Side-chain swaps in a minibinder against Schistosoma EH domain binding protein

The target was EH domain binding protein, variant 2, from Schistosoma.

Target sequence: MAYEPGTALEEELLRRWFILVNKKNALIHRGFQLSIMEKEDDLKKKMKMLQDELRSILSVEDYLKTDNDRRREDLLLQDLVRLVNERDDIIQELDLHEKVLAEELELEQNAGYMSYGRRRIDKSCVLQ

Starting binder sequence: DKRLRLYIKAAKKWAEYYRAQGGLDMQSKETTKLIMKKAIQYMKKHGLEHKLSDLDEIEEMLNN

Predicted complex (target, then binder):
């Protein structure tokens, strides 16, 4: 009975590599999720800090405000705008991530259809 | 005038965030109100009281 270790071994190695690619992609997606959660937490902390600063500035009567107080108000305005932009950036990152996930799902569905999954697996392993 | 537009933009985006959270996030509601107070202060300081109506949409977002 002839033993053909190359064929069976190659199929097992390709299967293991496909499993490793899927695990790597799952870890990349988990890393993205943790990054977004961290950015959201940082944003909430900044919102609290800005809210406290706004209350402090509003408690001072306008005729009592110094030039330094007005400079602080200017910086606060810039930070308020920066927070809005930061939120928009988080939303854009989520949109991009959802597109990447959709593309990866389509590739996984197609990979089971193609007999030469090695070429498709190699292209899927090029992570951007 | 550019700063006033930034105040209004920031208040509007924070009000939209409040609405997206189902009207349950009191921090975003209070922050929106504080930004609006700053915008009103700016309008009074720079003679722009005719633009106070620009805040009406934002107030509506906070109350619904």
């Amino acid at each position: 009975m002839a033993y053909e270790p190359g064929t069976a071994l190659e199929e097992e190695l390709l299967r293991r590599w496909f499993i490793l690619v899927n695990k790597k992609n799952a870890l990349i997606h988990r890393g993205f999720q943790l990054s977004i959660m961290e950015k959201e937490d940082d944003l909430k902390k900044k919102m609290k800090m800005l809210q406290d600063e706004l209350r402090s500035i509003l408690s001072v009567e306008d005729y009592l405000k110094t030039d330094n107080d007005r400079r602080r108000e200017d910086l606060l305005l810039q930070d308020l705008v920066r927070l809005v932009n930061e939120r928009d950036d988080i939303i854009q990152e989520l949109d991009l991530h959802e597109k990447v996930l959709a593309e990866e799902l389509e590739l996984e569905q197609n990979a089971g259809y193609m007999s030469y999954g090695r070429r498709r697996i190699d292209k899927s392993c090029v992570l951007q | 005038d550019k700063r006033l537009r930034l105040y209004i933009k920031a208040a509007k985006k924070w009000a939209e965030y409040y609405r997206a959270q189902g009207g349950l996030d009191m921090q975003s509601k209070e922050t929106t109100k504080l930004i609006m107070k700053k915008a009103i202060q700016y309008m009074k300081k720079h003679g722009l009281e005719h633009k106070l109506s620009d805040l009406d949409e934002i107030e509506e977002m906070l109350n619904n």

All structures and effects on binding described here were computed rather than measured, and may be mistaken.

1. The first trial made the swaps Q27->G and E30->L in the binder's second helix. Q27 had only grazed target K44, M47, K48 and Q51, and E30 had grazed target Q51 and R55. With both swaps in place, predicted binding was about the same as for the starting design, which remained the parent sequence. G27 brushed target Q51 and L30 made no lasting contact, so there had probably been little to lose at either position in this pose.

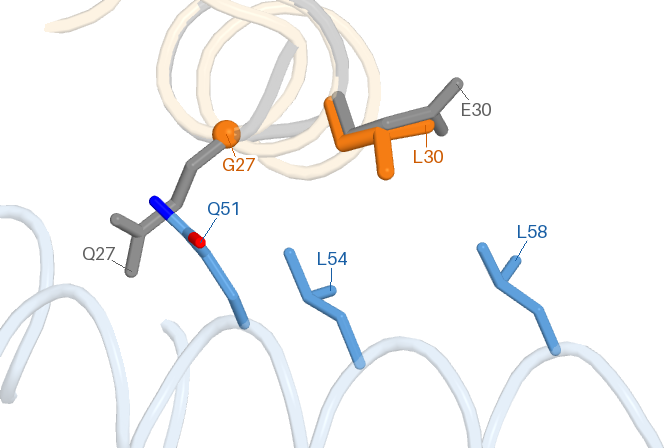
Q27->G and E30->L near target Q51, L54 and L58, with the old binder laid onto the new pose, old side chains in gray, new ones in orange and target residues in blue. Dashes in these pictures mark polar contacts in a single prediction; the text counts only contacts that most of the models share.

2. E30->G alone removed the glutamate that lay at the fringe of target Q51 and R55. In silico, affinity improved greatly, and the variant became the parent sequence. G30 itself hardly reached target R55, but binder K9 now packed against target V81, and binder W14 and Q27 against target Q51. The salt bridge from binder K38 to target E73 was lost. Dropping the side chain may have let the helices settle against the target in a way that leucine had not, although the extra swap in trial 1 clouded that comparison.

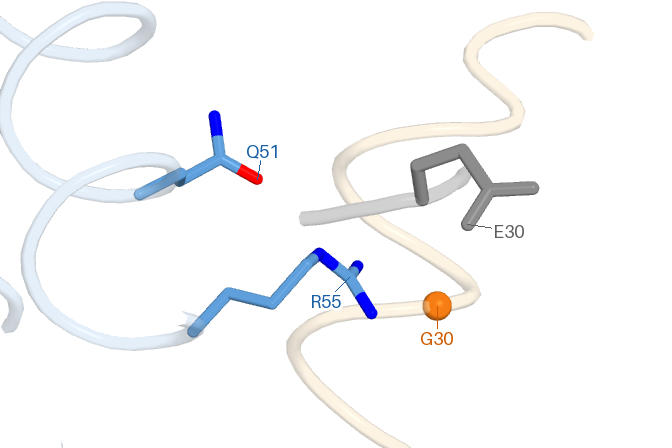
E30->G beside target Q51 and R55.

3. L34->I and I35->M changed neighboring hydrophobic residues: L34 had rested on target R55 and L58, and I35 on target L54 and L77. Once they were introduced, the modelled interaction weakened sharply, and the pair was dropped. No reliable pose emerged. Both swaps preserved hydrophobic character, which suggested that side-chain shape mattered at one or both positions.

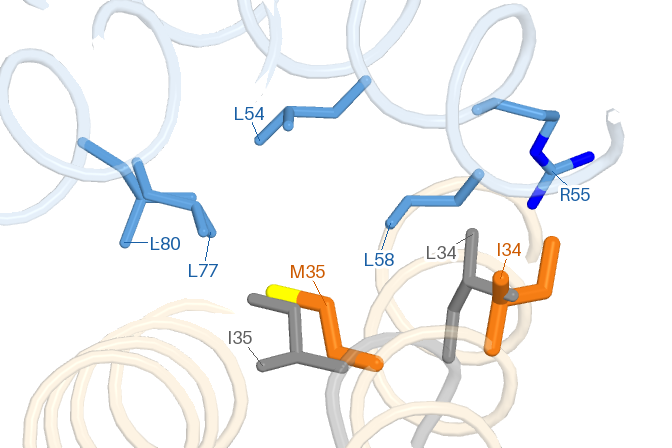
L34->I and I35->M among target L54, R55, L58, L77 and L80.

4. T31->I replaced a threonine that had hydrogen-bonded to target Q51 and packed against it. Compared with the parent sequence, the swap produced roughly equivalent predicted binding and was not kept. I31 lay against target Q51, L54 and R55. Binder Q27 gained a backbone hydrogen bond to target R55 but lost its Q51 packing and D52 hydrogen bond, while binder I35 left target L54. The gains and losses apparently cancelled.

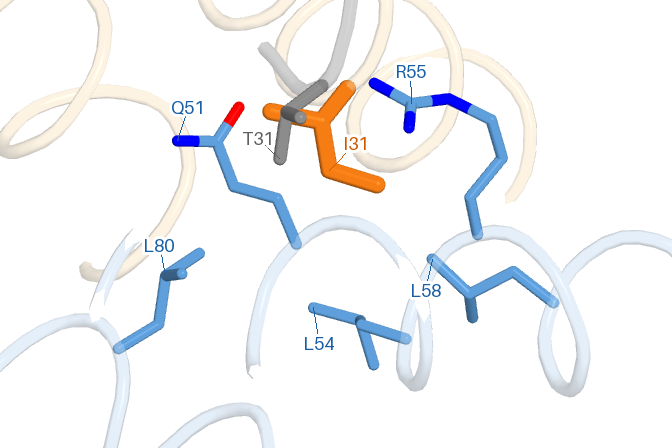
T31->I with target Q51, L54, R55, L58 and L80.

5. L6->M, Y17->K and L34->E came together. L6 had packed against target D74, L77 and Q78, Y17 against target M47, V84 and R87, and L34 against target R55 and L58. The set was predicted to be highly unfavorable for binding and was discarded. The variant could not be placed with confidence. Putting charges at two packing positions was a plausible cause, but no single swap could be blamed.

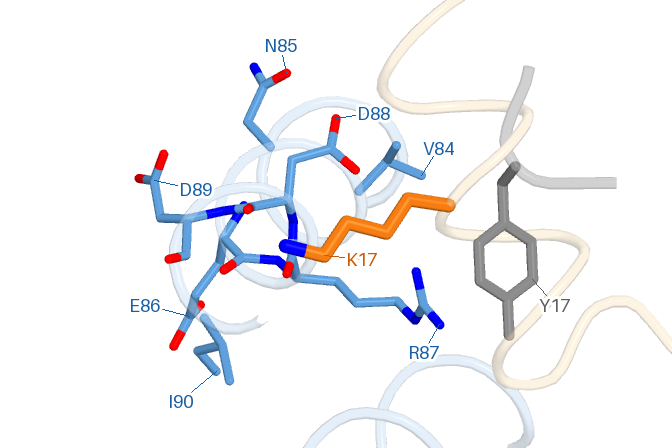
Y17->K near target V84, R87 and D88, with the variant laid onto the earlier pose.

6. This trial combined A10->E, S28->D and K45->Q. A10 had lightly touched target L77 and V81, S28 had made a backbone hydrogen bond with target Q51, and K45 had just reached target D62. The model estimated that the swaps greatly diminished binding, so the parent sequence stayed. The pose was uncertain. Each swap made the binder more negative against a site already rich in acidic residues, and E10 may also have pushed a carboxylate toward nonpolar side chains.

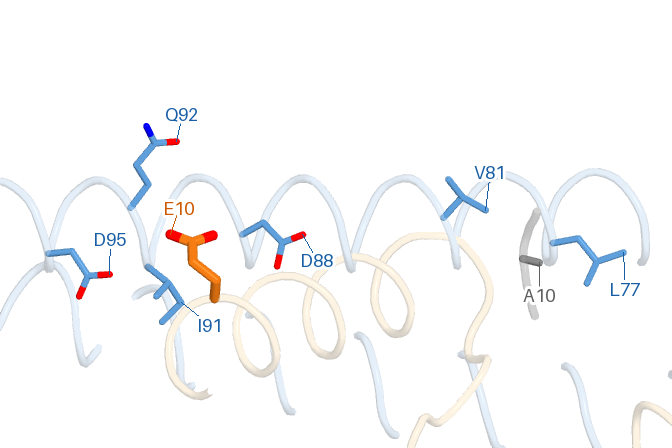
A10->E with target L77 and V81, with the variant overlaid on the earlier pose.

7. R3->Q, Y17->M and I35->V altered both helices. R3 had formed salt bridges with target E73 and D74, Y17 had covered target M47, V84 and R87, and I35 had met target L54 and L77. With these swaps in place, computed binding was far weaker than for the parent sequence, and none was retained. There was no dependable structure to inspect. Lost charge pairing and smaller packing side chains could each have contributed.

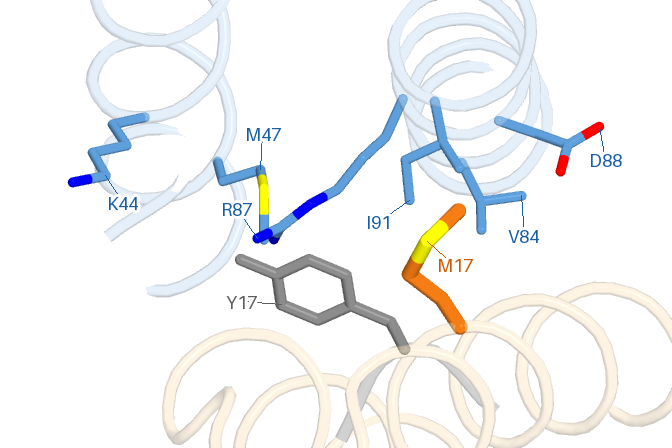
Y17->M among target K44, M47, V84 and R87.

8. Y17->W alone enlarged the aromatic ring that sat on target M47, V84 and R87. In silico, affinity declined steeply relative to the parent sequence, which was kept. No trustworthy pose was found, so contacts could not explain the result. The larger indole may have lacked room among its neighbors in this sequence.

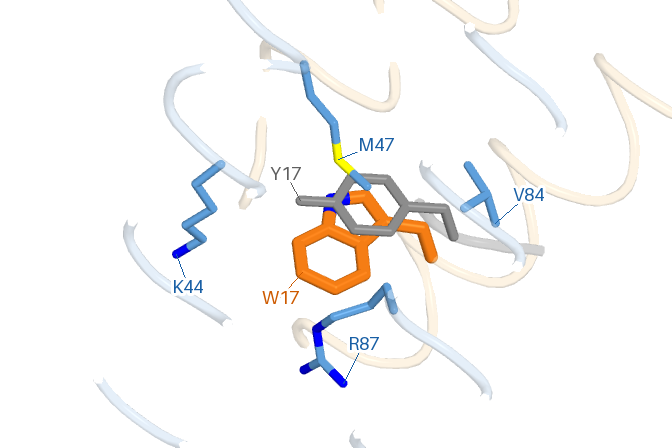
Y17->W beside target K44, M47, V84 and R87.

9. The next swaps were L6->R, Q27->L and K38->F. L6 had lain against target D74, L77 and Q78. Q27 had packed against target K48 and Q51, with hydrogen bonds to D52 and the K48 backbone. K38, near the like charge of target K65, had packed against target L58 and bonded to its backbone. Once the swaps were introduced, the predicted interaction weakened severely, and they were set aside. The pose was unresolved, but neither leucine nor phenylalanine could have supplied side-chain hydrogen bonds like the old ones, which may have been part of the cost.

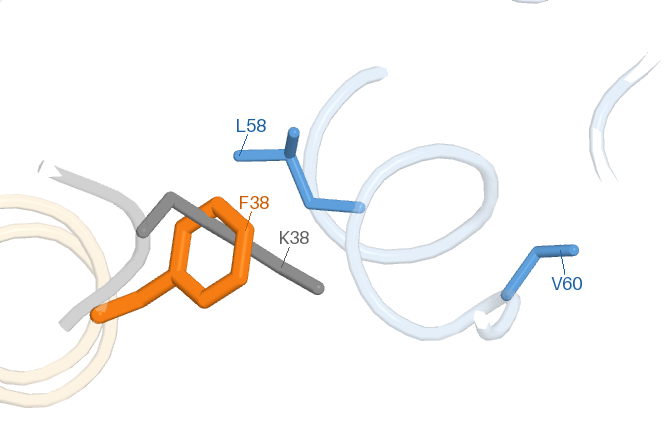
K38->F near target L58 and V60, with the variant laid onto the earlier pose.

10. Q27->D and T31->Q changed residues that had both packed against target Q51. Q27 had also hydrogen-bonded to target D52 and the K48 backbone, and T31 to Q51 itself. Compared with the parent sequence, the pair produced much looser modelled binding and was dropped. No clear binding arrangement emerged. Aspartate may have been repelled by target D52, and the longer glutamine may have crowded target Q51.

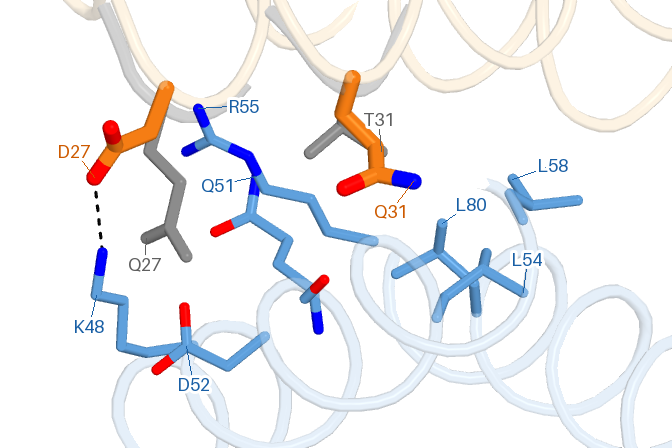
Q27->D and T31->Q with target K48, Q51, D52, L54 and R55.

11. L6->S, W14->Y and Y17->R all fell in the first helix. L6 had contacted target D74, L77 and Q78, and Y17 target M47, V84 and R87. W14 had nestled among target M47, Q51, L80 and V84, hydrogen-bonding to the L80 backbone. The combination was computed to be very unfavorable for binding and was not kept. The binder had no well-defined placement, possibly because so much nonpolar surface had gone at once.

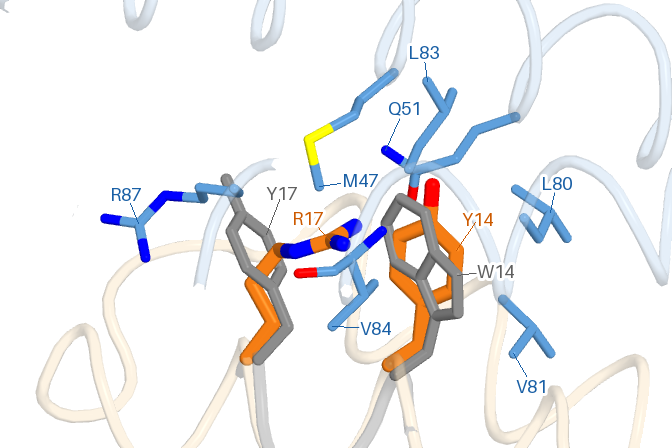
W14->Y and Y17->R near target M47, Q51, L80, V84 and R87, overlaid on the earlier pose.

12. R3->Q was combined with K13->R and L34->F. R3 had paired with target E73 and D74, K13 had lain along target V81 and V84 and hydrogen-bonded to N85, and L34 had met target R55 and L58. The model estimated that the set diminished binding substantially, leaving the parent sequence unchanged. The pose was again unreliable. Loss of the salt bridges was a suspect shared with trial 7, though added bulk at position 13 or 34 could also have been responsible.

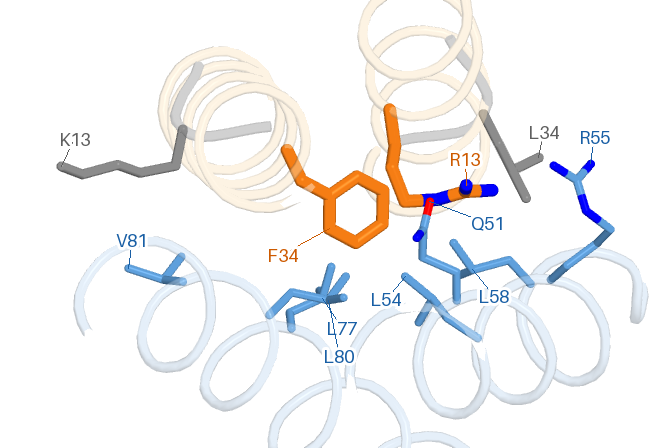
K13->R and L34->F with target L54, R55, L58 and V81, laid onto the earlier pose.

13. R3->T and Y17->S put small hydroxyl-bearing residues where R3 had bridged to target E73 and D74 and Y17 had covered target M47, V84 and R87. With both in place, predicted binding was far weaker than for the parent sequence, and they were discarded. No credible pose resulted. The first helix had probably lost both a charged anchor and an aromatic one.

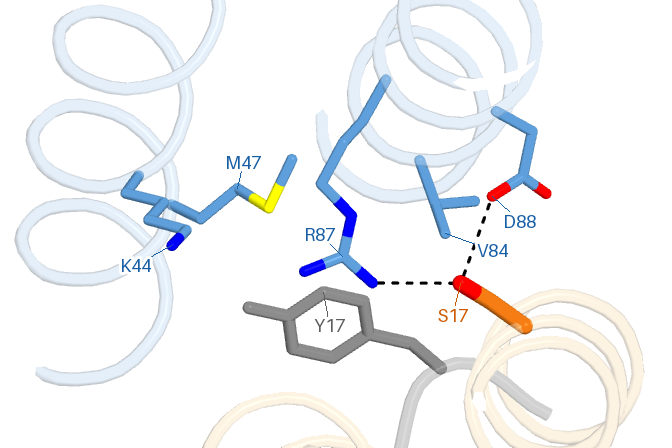
Y17->S beside target K44, M47, V84, R87 and D88.

14. R3->K and S28->A changed the arginine paired with target E73 and D74 and the serine that had a backbone hydrogen bond with target Q51. In silico, affinity improved, and this variant became the parent sequence. K3 kept the salt bridges, while A28 only skimmed target Q51. These contacts did not explain the gain. Alanine's preference for helices might have helped, but neither swap was tested alone.

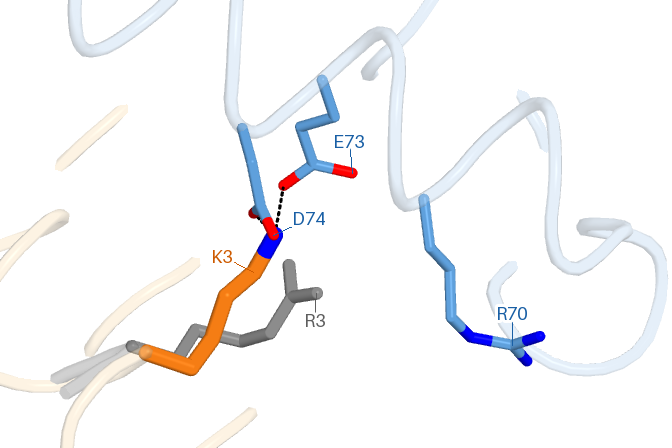
R3->K with target R70, E73 and D74.

15. K9->L, Y17->E and Q27->I were made together. K9 had leaned on target V81, Y17 on target M47, V84 and R87, and Q27 on target Q51, with a hydrogen bond to D52. The set was predicted to be strongly unfavorable for binding and was dropped. The complex could not be modelled reliably. Replacing the ring with a carboxylate, or losing the amide at position 27, might have accounted for this.

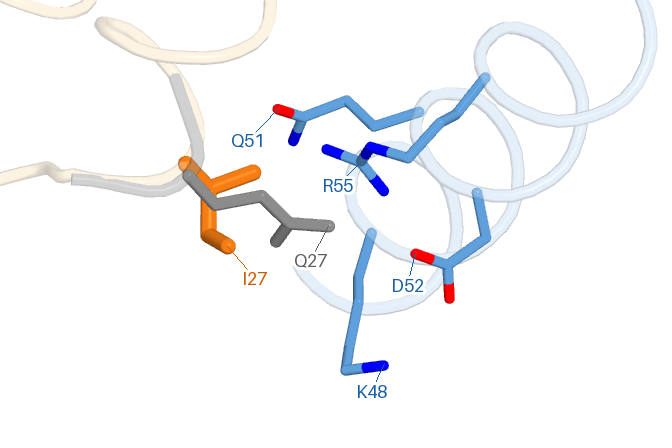
Q27->I near target K48, Q51, D52 and R55, overlaid on the earlier pose.

16. Q27->D alone replaced the glutamine that packed against target Q51 and hydrogen-bonded to target D52. The model estimated that it diminished binding, so glutamine stayed. D27 formed a salt bridge with target K48 and a backbone hydrogen bond with target Q51, and binder T31 gained a hydrogen bond to target R55. These apparently did not make up for the glutamine's contacts, as aspartate is shorter and brings a like charge to D52 in place of a donor.

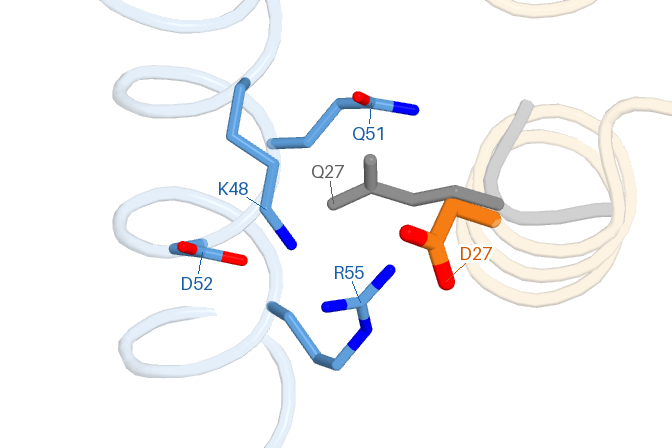
Q27->D among target K48, Q51, D52 and R55.

17. Y17->W was tried again, now in the parent sequence carrying K3 and A28, where Y17 still lay on target M47, V84 and R87. Once it was introduced, the modelled interaction weakened greatly, and the swap was not kept. W17 packed against target R87 and I91, but no longer M47 or V84. Binder D25 gained a salt bridge with target R87 and binder Q27 a backbone hydrogen bond to target Q51. However, binder K9 and K13 came off target V81, binder W14 came off target Q51, and binder K38 neared target K65. Accommodating the indole seemed to have disturbed packing along the first helix.

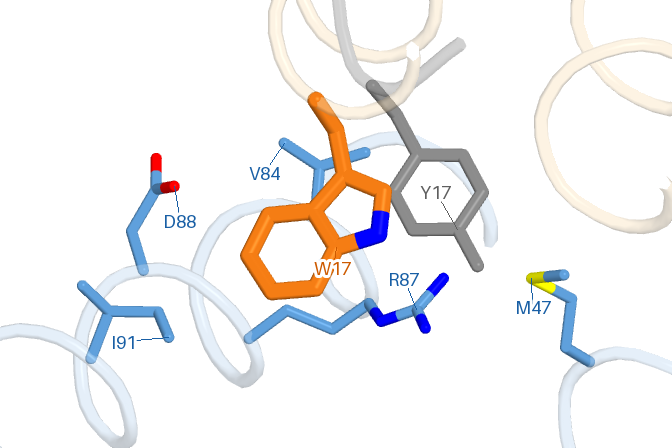
Y17->W with target M47, V84, R87, D88 and I91.

18. This trial combined K9->L, W14->Q and Y17->W. K9 had touched target V81, and Y17 target M47, V84 and R87. W14 had packed among target M47, Q51, L80 and V84 and bonded to the L80 backbone. Together the swaps produced tighter predicted binding, and the variant became the parent sequence. L9 stayed on target V81, Q14 hydrogen-bonded to target Q51 and packed against L80, and W17 spread across target L43, K44, M47, V84 and R87. Binder T31 lost its hold on target Q51 and binder I35 on target L54, while binder E16 and K38 approached the like charges of target D88 and K65. Since Y17->W alone had fared so poorly in the same background, it evidently depended on one or both companions. The smaller Q14 most plausibly freed room over target M47 and V84, though a contribution from L9 could not be excluded.

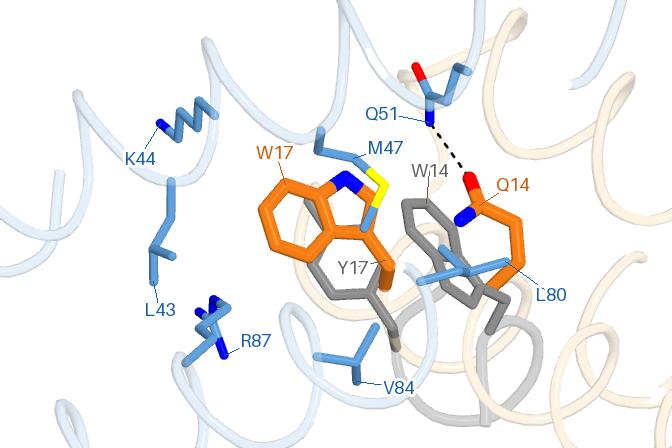
W14->Q and Y17->W among target L43, K44, M47, Q51, L80, V84 and R87.

19. Y7->M replaced a tyrosine that had hydrogen-bonded to target E73 and packed against target L77. The swap was predicted to be very unfavorable for binding and was not adopted. M7 still reached L77, but the hydrogen bond was gone and the pose shifted. Binder K3 lost its salt bridge to target E73, and binder L6 left target D74 and L77. Binder A10 gained packing against target V81, and binder K13 gained packing and a salt bridge with target D88. The tyrosine's rigid ring and hydroxyl had probably held this end of the helix in register.

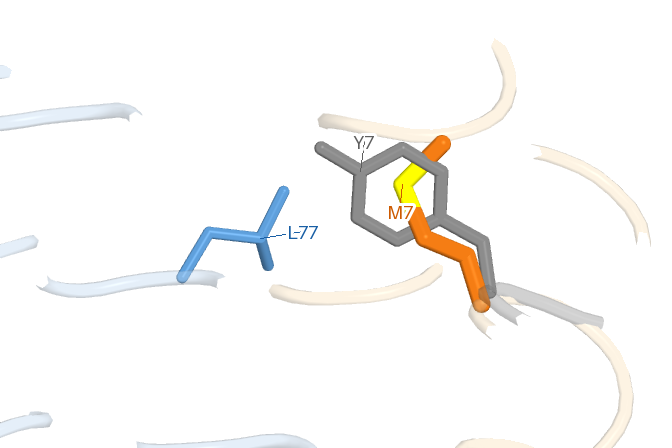
Y7->M beside target L77, with the old binder laid onto the new pose.

The best design overall came from trial 18 and carried R3->K, K9->L, W14->Q, Y17->W, S28->A and E30->G. Its predicted binding was far better than that of the starting design, and its interface was modelled with confidence.

Final binder sequence: DKKLRLYILAAKKQAEWYRAQGGLDMQAKGTTKLIMKKAIQYMKKHGLEHKLSDLDEIEEMLNN

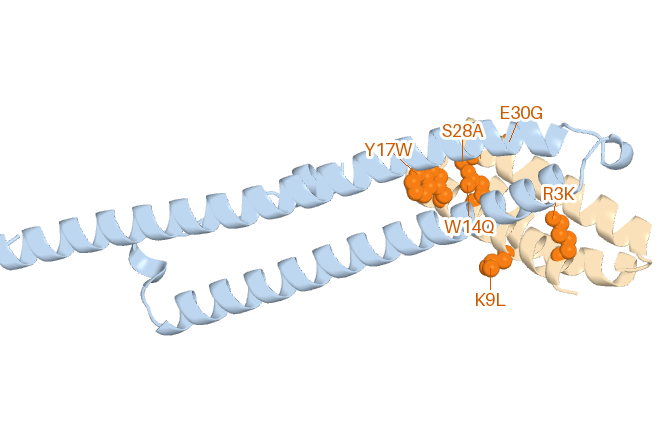
The whole final complex, with the target in pale blue, the binder in pale orange and side chains that differ from the start as orange spheres.

The predictions favored a first helix that covered the target's nonpolar strip of L77, L80, V81 and V84, using binder L6, Y7, L9, A10, K13 and Q14. At one end, they favored a positive residue at binder position 3 facing target E73 and D74, and a tyrosine at position 7 that could both pack and hydrogen-bond. At the other, they favored an aromatic residue at position 17 over target M47, V84 and R87: tyrosine alongside K9 and W14 or, better, tryptophan alongside L9 and Q14.

On the second helix, the predictions favored glycine at position 30, the one swap that gave a large gain by itself, and then glutamine at 27 to meet target Q51 and D52. Binder L34, I35 and K38 supplied packing against target R55, L77 and L58 respectively, while position 31 accepted threonine or isoleucine. The clearest things to avoid were aspartate at 27, methionine at 7 and tryptophan at 17 without its companion swaps. Neutral residues at 3, nonaromatic residues at 17, changes at 34 or 35 and added acidic residues were also disfavored, though that evidence came from combined swaps and was less certain.